Biochemist: The target is endoribonuclease YbeY from an unclassified Candidatus Gracilibacteria organism, with this sequence: MFNYTLVSKPSFVFDENILKSIFENISKKIKKNQSGNINIVFLDSQEVRDLNKNYRGIDKTTDVLSFHYHENFKNFEKYDTVGEVVLNEEKIFSQALDYGITPEKEFFNLVIHSVLHILGYDHETNEDYKEMYSIESELWFEIFGEEKV

The starting binder is a nanobody: EVQLVESGGGLVQPGGSLRLSCAASGFTFSRYAMGWFRQAPGQEREFVALIRWGDGSTDYSDSAKGRFTISRDNAKNTVYLQMNSLKPEDTGVYFCAASPSALLKFIKRLRIYWGQGTQVTVSS

This is the structural model for those sequences.
Amino acid sequence: MFNYTLVSKPSFVFDENILKSIFENISKKIKKNQSGNINIVFLDSQEVRDLNKNYRGIDKTTDVLSFHYHENFKNFEKYDTVGEVVLNEEKIFSQALDYGITPEKEFFNLVIHSVLHILGYDHETNEDYKEMYSIESELWFEIFGEEKV
Amino acid sequence: EVQLVESGGGLVQPGGSLRLSCAASGFTFSRYAMGWFRQAPGQEREFVALIRWGDGSTDYSDSAKGRFTISRDNAKNTVYLQMNSLKPEDTGVYFCAASPSALLKFIKRLRIYWGQGTQVTVSS
């Protein structure tokens, strides 16, 4: 199971027990090695745009960026950082509003999405997209007892 | 208590070399990304170099590439900046930085521990 560290704080309240449950459920569902620590970092839109330009070559902001520092997450200690999830706080609020959900739920949605990316899931083909979406939907139902929006 | 203590600054002629050191305490050194920033009078602090935990991968500013080398000694809890081919534009106060995030050069909201700084003066 990945450990996580909140490197910065968001302006919204969230239940950290649910965040812990997300990592527990990902550990149970995904049969890939998941040792080490994932940093969770909240940034503004401009900071995310700067990262996206530097690391992806895309001069636009986005809602989340995922960074992994290893191809396999076997045999890391609990506090050895192996990846980072960078969240655009402004996009969390705007997307939550658009979807009619709380910022907390949108945050959790992006965390699940990003950790799956760190584990090597992508959405470059239609087949890959369907696989990743199916996994996300199953995790969401297991954690919240409701259908993913 | 986190402490970062820089040393090795001084006065040097253009084309010269200096080696900066930063002794770290109060945290698990091998789990932190380490960096160097600099500040000229009247300017904002600017990124110079970083070195990650684990394999020790590095990143450099455009002005530092090819001239400066960051390294770390996890046994001594020390990060170094070897500065070669120094130019007057390299003059400033050099600060050691520590963060649990490797993204420290891009992030205003990231919690960064700072040293007190060491003066580097490149003057003919």

Where do they meet?

Structural biologist: At a site built from the target's helical residues Glu47, Leu51, Asn54 and Tyr55, strand residues Asn39, Leu43, Phe67 and Glu84, and loop residues including Val7, Tyr69 and Tyr79. The binder's CDR3 makes most of the contacts, joined by Arg31 in CDR1 and Trp53 in CDR2. Numbering runs sequentially along each chain, without an antibody scheme. Every structure and outcome here is a computed prediction, not a laboratory measurement.

Biochemist: Taking the starting design as the reference, what does asparagine in place of the binder's Arg31 do?

Structural biologist: That variant underperforms in silico. Arginine rests against the target's Tyr79 and forms a salt bridge with Asp80. The shorter, neutral asparagine loses the bridge and only grazes the ring, and either loss could matter.

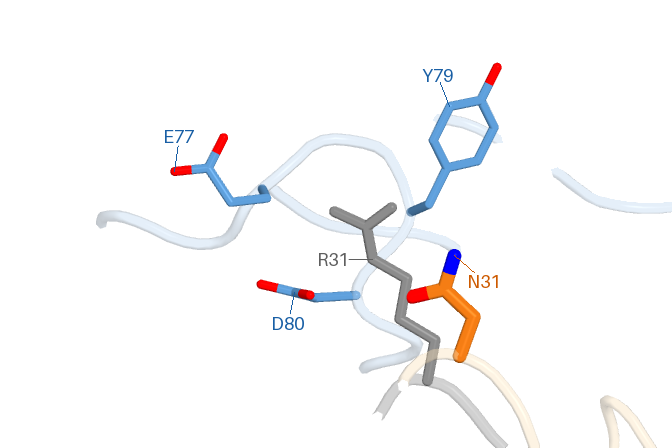
Asparagine (orange) in place of Arg31 (gray), with the target's Glu77, Tyr79 and Asp80 in blue. Only one of the repeated predictions is pictured each time, with dashes for its possible hydrogen bonds; the discussion ignores those that don't recur across predictions.

Biochemist: And valine in place of Leu103, in CDR3?

Structural biologist: Predicted affinity is about the same, so leucine stays. It lies against the target's Leu51, Tyr55, Phe67 and Glu84. Valine reaches only Leu51 and Phe67, and the binder's Phe106 also loses touch with Tyr55. The remaining hydrophobic contacts appear to be enough.

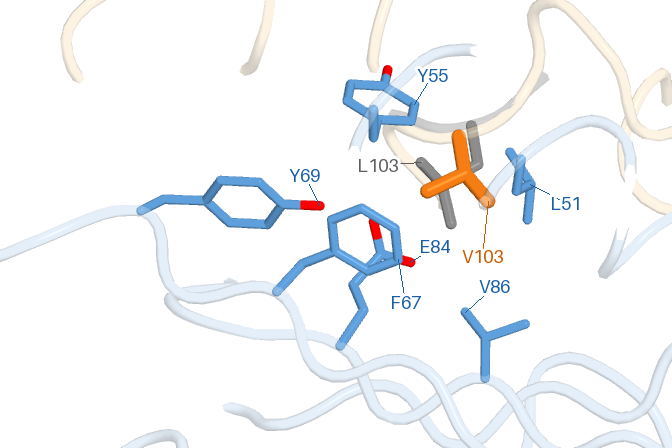
Valine in place of Leu103, with the target's Leu51, Tyr55, Phe67 and Glu84.

Biochemist: What about leucine in place of Arg31?

Structural biologist: The modelled interface holds level, and the reference keeps arginine. Leucine gives up the salt bridge to the target's Asp80 but still leans on Tyr79. Set beside asparagine, this suggests that covering the aromatic ring matters more than pairing the charges.

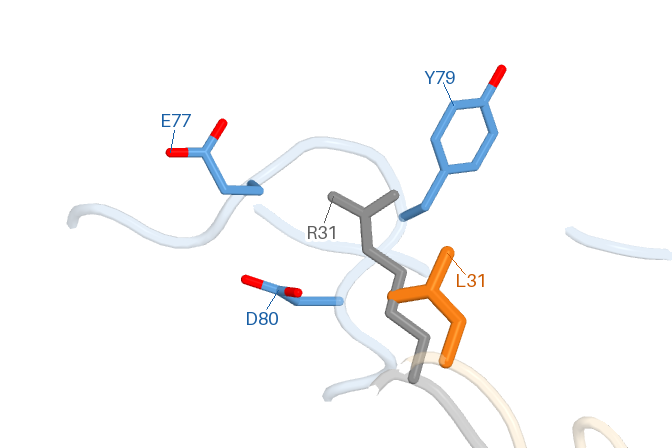
Leucine in place of Arg31, near the target's Glu77, Tyr79 and Asp80.

Biochemist: How does asparagine in place of Ile107, in CDR3, fare?

Structural biologist: Predicted affinity decreases sharply. Isoleucine sits against the target's Leu43, whereas the variant has no reliably predicted arrangement on the target. A polar amide is probably a poor partner for that hydrophobic side chain.

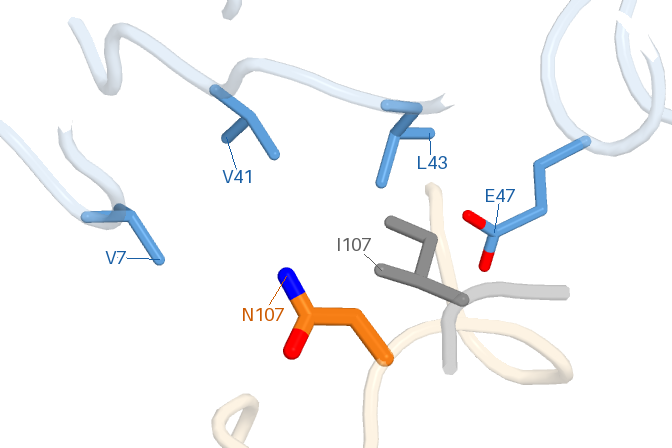
Asparagine in place of Ile107, with the target's Val7, Val41, Leu43 and Glu47.

Biochemist: Further along that loop, alanine in place of Arg109?

Structural biologist: It performs much like the reference in silico and is not carried forward. Arg109 hydrogen-bonds to the target's Glu47 through its backbone. Alanine rests against Glu47 instead, and the binder's Ala102 gains contact with the target's Tyr69. The long, charged side chain seems dispensable.

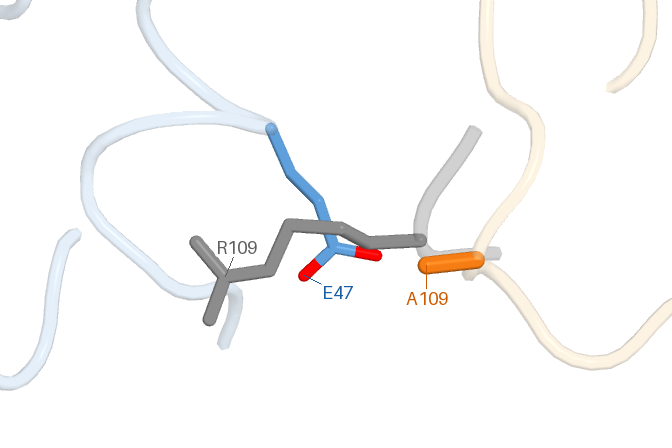
Alanine in place of Arg109 beside the target's Glu47, with the old binder laid onto the new pose.

Biochemist: What happens with tyrosine in place of Ser101, also in CDR3?

Structural biologist: The modelled interface deteriorates badly. Serine's small hydroxyl hydrogen-bonds to the target's Glu84, and with tyrosine the binder cannot be placed with confidence. Tyrosine has a hydroxyl too, but at the end of a bulky ring, presumably too far out for the same bond.

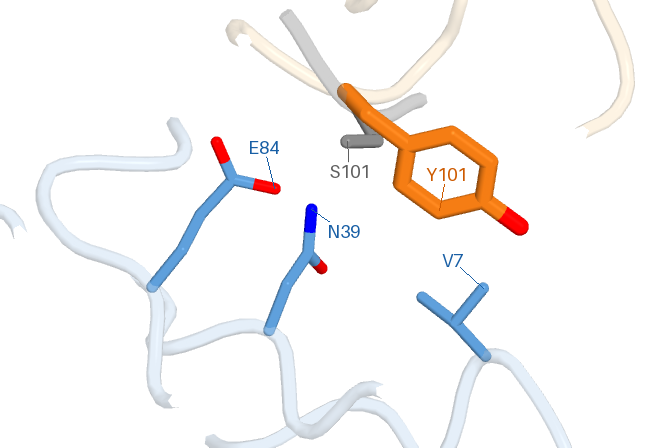
Tyrosine in place of Ser101, with the target's Val7, Asn39 and Glu84.

Biochemist: And histidine in place of Ser101?

Structural biologist: This is also expected to hurt greatly. Histidine could in principle donate a hydrogen bond to the target's Glu84, as serine does, yet no dependable pose emerges. Together, the two ring replacements suggest there is little room here.

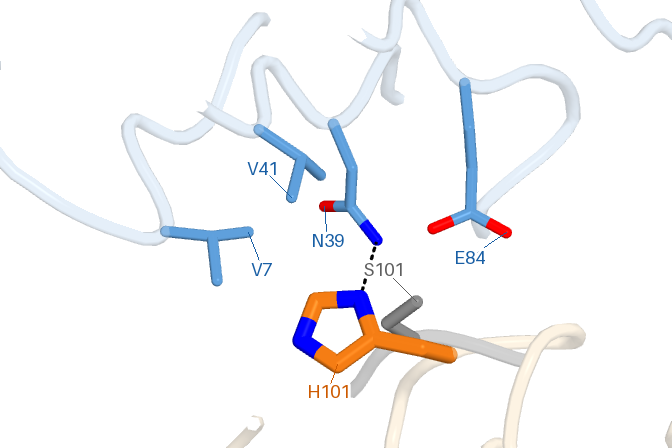
Histidine in place of Ser101, with the target's Val7, Asn39, Val41 and Glu84.

Biochemist: In CDR2, what about glutamine in place of Trp53?

Structural biologist: It underperforms in silico by a wide margin. Tryptophan lies against the target's Tyr69 and Thr81 and hydrogen-bonds to the Thr81 backbone. The variant's placement is too uncertain to describe. Glutamine can donate a hydrogen bond, so the likelier loss is the broad indole surface.

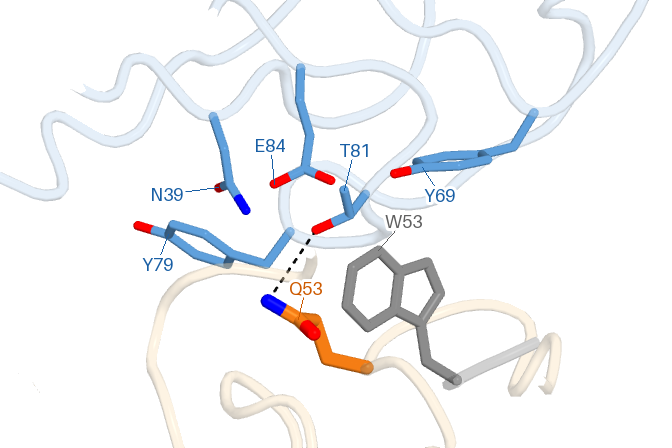
Glutamine in place of Trp53, with the target's Tyr69, Tyr79 and Thr81.

Biochemist: Back in CDR3, valine in place of Ala102?

Structural biologist: There is a large decrease in predicted affinity. Alanine's backbone hydrogen-bonds to the target's Glu84, while the variant settles into no trustworthy pose. Valine branches right beside the backbone, so it may crowd that bond or distort the loop.

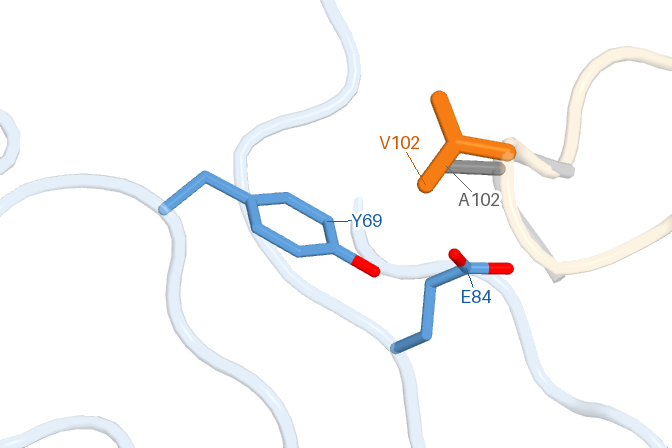
Valine in place of Ala102, near the target's Tyr69 and Glu84.

Biochemist: What does tyrosine in place of Arg109 do?

Structural biologist: It is expected to make little difference, so arginine remains. The backbone bond to the target's Glu47 goes, tyrosine finds no lasting partner, and the binder's Phe106 loses contact with the target's Tyr55. As with alanine, position 109 looks tolerant.

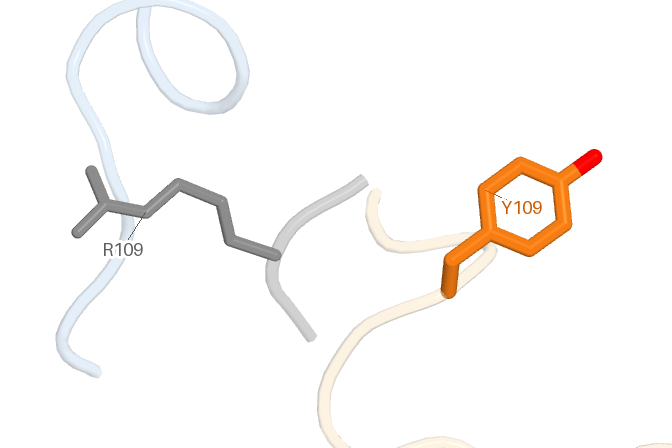
Tyrosine in place of Arg109, with the old binder laid onto the new pose and no target residue close enough to draw.

Biochemist: And threonine in place of Ile107?

Structural biologist: Predicted affinity hardly moves, and the reference is unchanged. Threonine keeps the contact with the target's Leu43 and adds a hydrogen bond to Glu47, while the binder's Arg52 gains one to the target's Tyr55. Unlike asparagine, it has isoleucine's branching and a methyl group, which may be why this polar residue is tolerated.

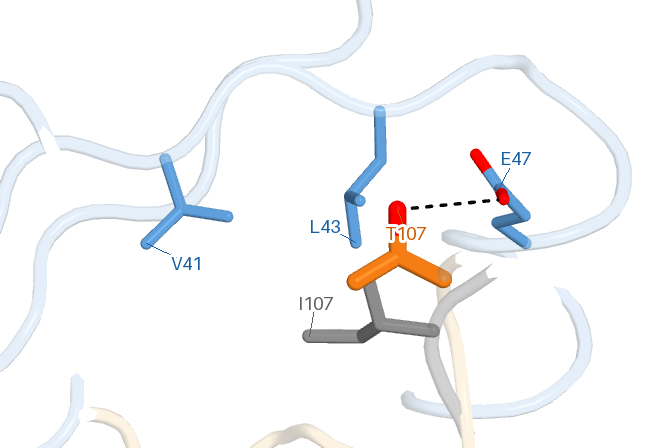
Threonine in place of Ile107, with the target's Val41, Leu43 and Glu47.

Biochemist: How about leucine in place of Ile107?

Structural biologist: The modelled interface improves, and this variant becomes the reference. Leucine touches the target's Leu43 as isoleucine does, but its neighbours gain contacts. The binder's Lys108 forms a salt bridge with the target's Asp44 and lies along Glu47, and the binder's Arg111 reaches Leu43. Moving the branch one carbon outward may let this stretch of loop sit closer.

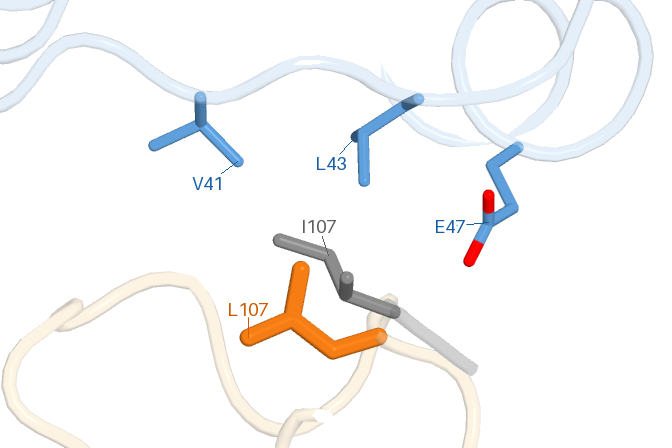
Leucine in place of Ile107, with the target's Val41, Leu43 and Glu47.

Biochemist: On that reference, what about leucine in place of Pro100, early in CDR3?

Structural biologist: Predicted affinity increases, so Leu100 joins Leu107 in the reference. Both proline and leucine touch the target's Val7 and make a backbone hydrogen bond to Asn39, so the contacts do not explain the gain. A snugger fit or a less constrained backbone is possible.

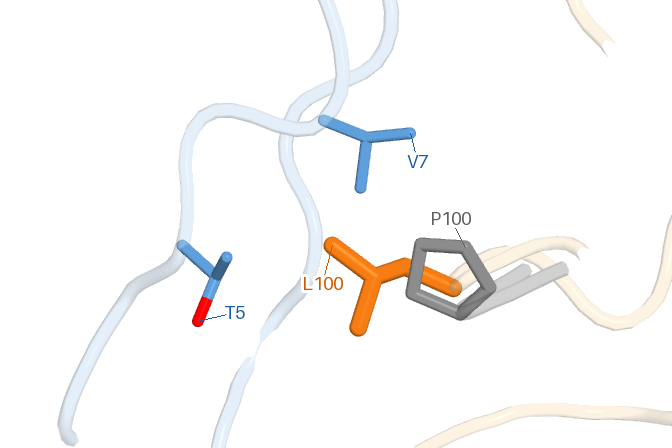
Leucine in place of Pro100, near the target's Thr5 and Val7.

Biochemist: And glycine in place of the binder's Asp55, in CDR2?

Structural biologist: It outperforms the reference in silico and is carried forward. Neither residue has a persistent contact with the target, so any explanation is tentative. Glycine might ease a turn near the binder's Trp53, or removing a negative charge might suit a site rich in acidic residues.

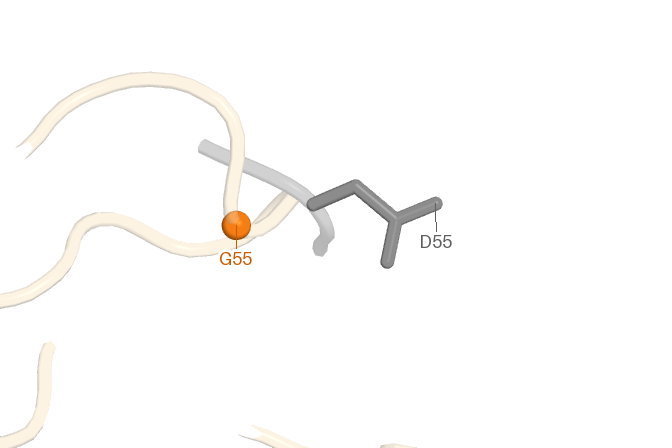
Glycine in place of Asp55, with no target residue close enough to draw.

Biochemist: What does phenylalanine in place of Leu100 do?

Structural biologist: The modelled interface deteriorates severely, so leucine stays. Phenylalanine keeps the contact with the target's Val7 and the backbone bond to Asn39, but the binder's Leu103 comes away from the target's Glu84. That alone is a weak explanation, since valine at 103 loses the same contact without penalty. Perhaps the larger, rigid ring displaces the loop.

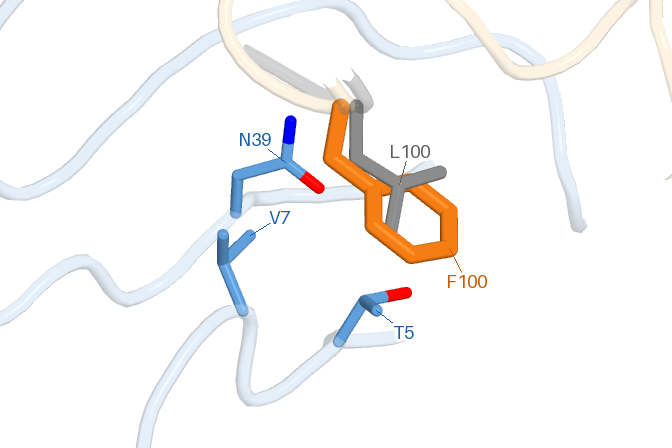
Phenylalanine in place of Leu100, with the target's Thr5, Val7 and Asn39.

Biochemist: Which design is best overall?

Structural biologist: The one with glycine in place of Asp55 and leucine in place of both Pro100 and Ile107. It far outperforms the start in silico, though its interface is predicted with only moderate confidence.

Its sequence is: EVQLVESGGGLVQPGGSLRLSCAASGFTFSRYAMGWFRQAPGQEREFVALIRWGGGSTDYSDSAKGRFTISRDNAKNTVYLQMNSLKPEDTGVYFCAASLSALLKFLKRLRIYWGQGTQVTVSS

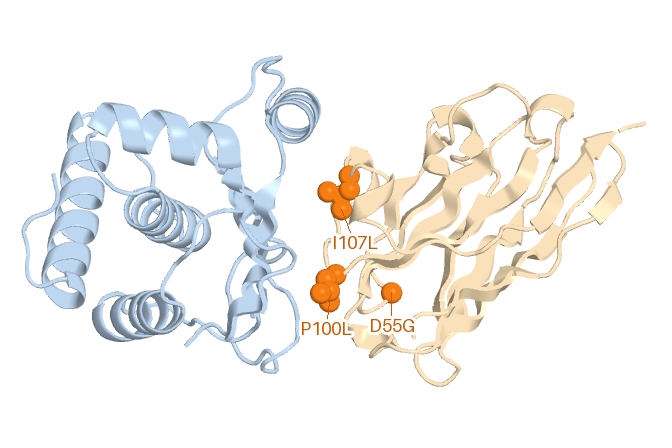
The whole final complex, with the target pale blue, the binder pale orange and the changed positions 55, 100 and 107 as orange spheres.

Biochemist: So what does this target want from a binder?

Structural biologist: The predictions favor a CDR3 that combines small hydrogen-bonding residues with well-fitted hydrophobic ones. The binder's Ser101 and Ala102 bond to the target's Glu84, while its Leu100 and Leu107 meet the target's Val7 and Leu43. Its Leu103 and Phe106 cover the target helix around Leu51 and Tyr55, and its Lys108 and Arg111 pair with the target's Asp44 and Glu47, although no variant tests 106, 108 or 111.

Elsewhere on the binder, they favor a broad aromatic at 53, glycine at 55, and a side chain at 31 that can lie against the target's Tyr79. Position 109 accepts quite different residues, and 103 tolerates valine. They argue against added bulk at 101 or 102, phenylalanine at 100, glutamine at 53, and asparagine at 31 or 107.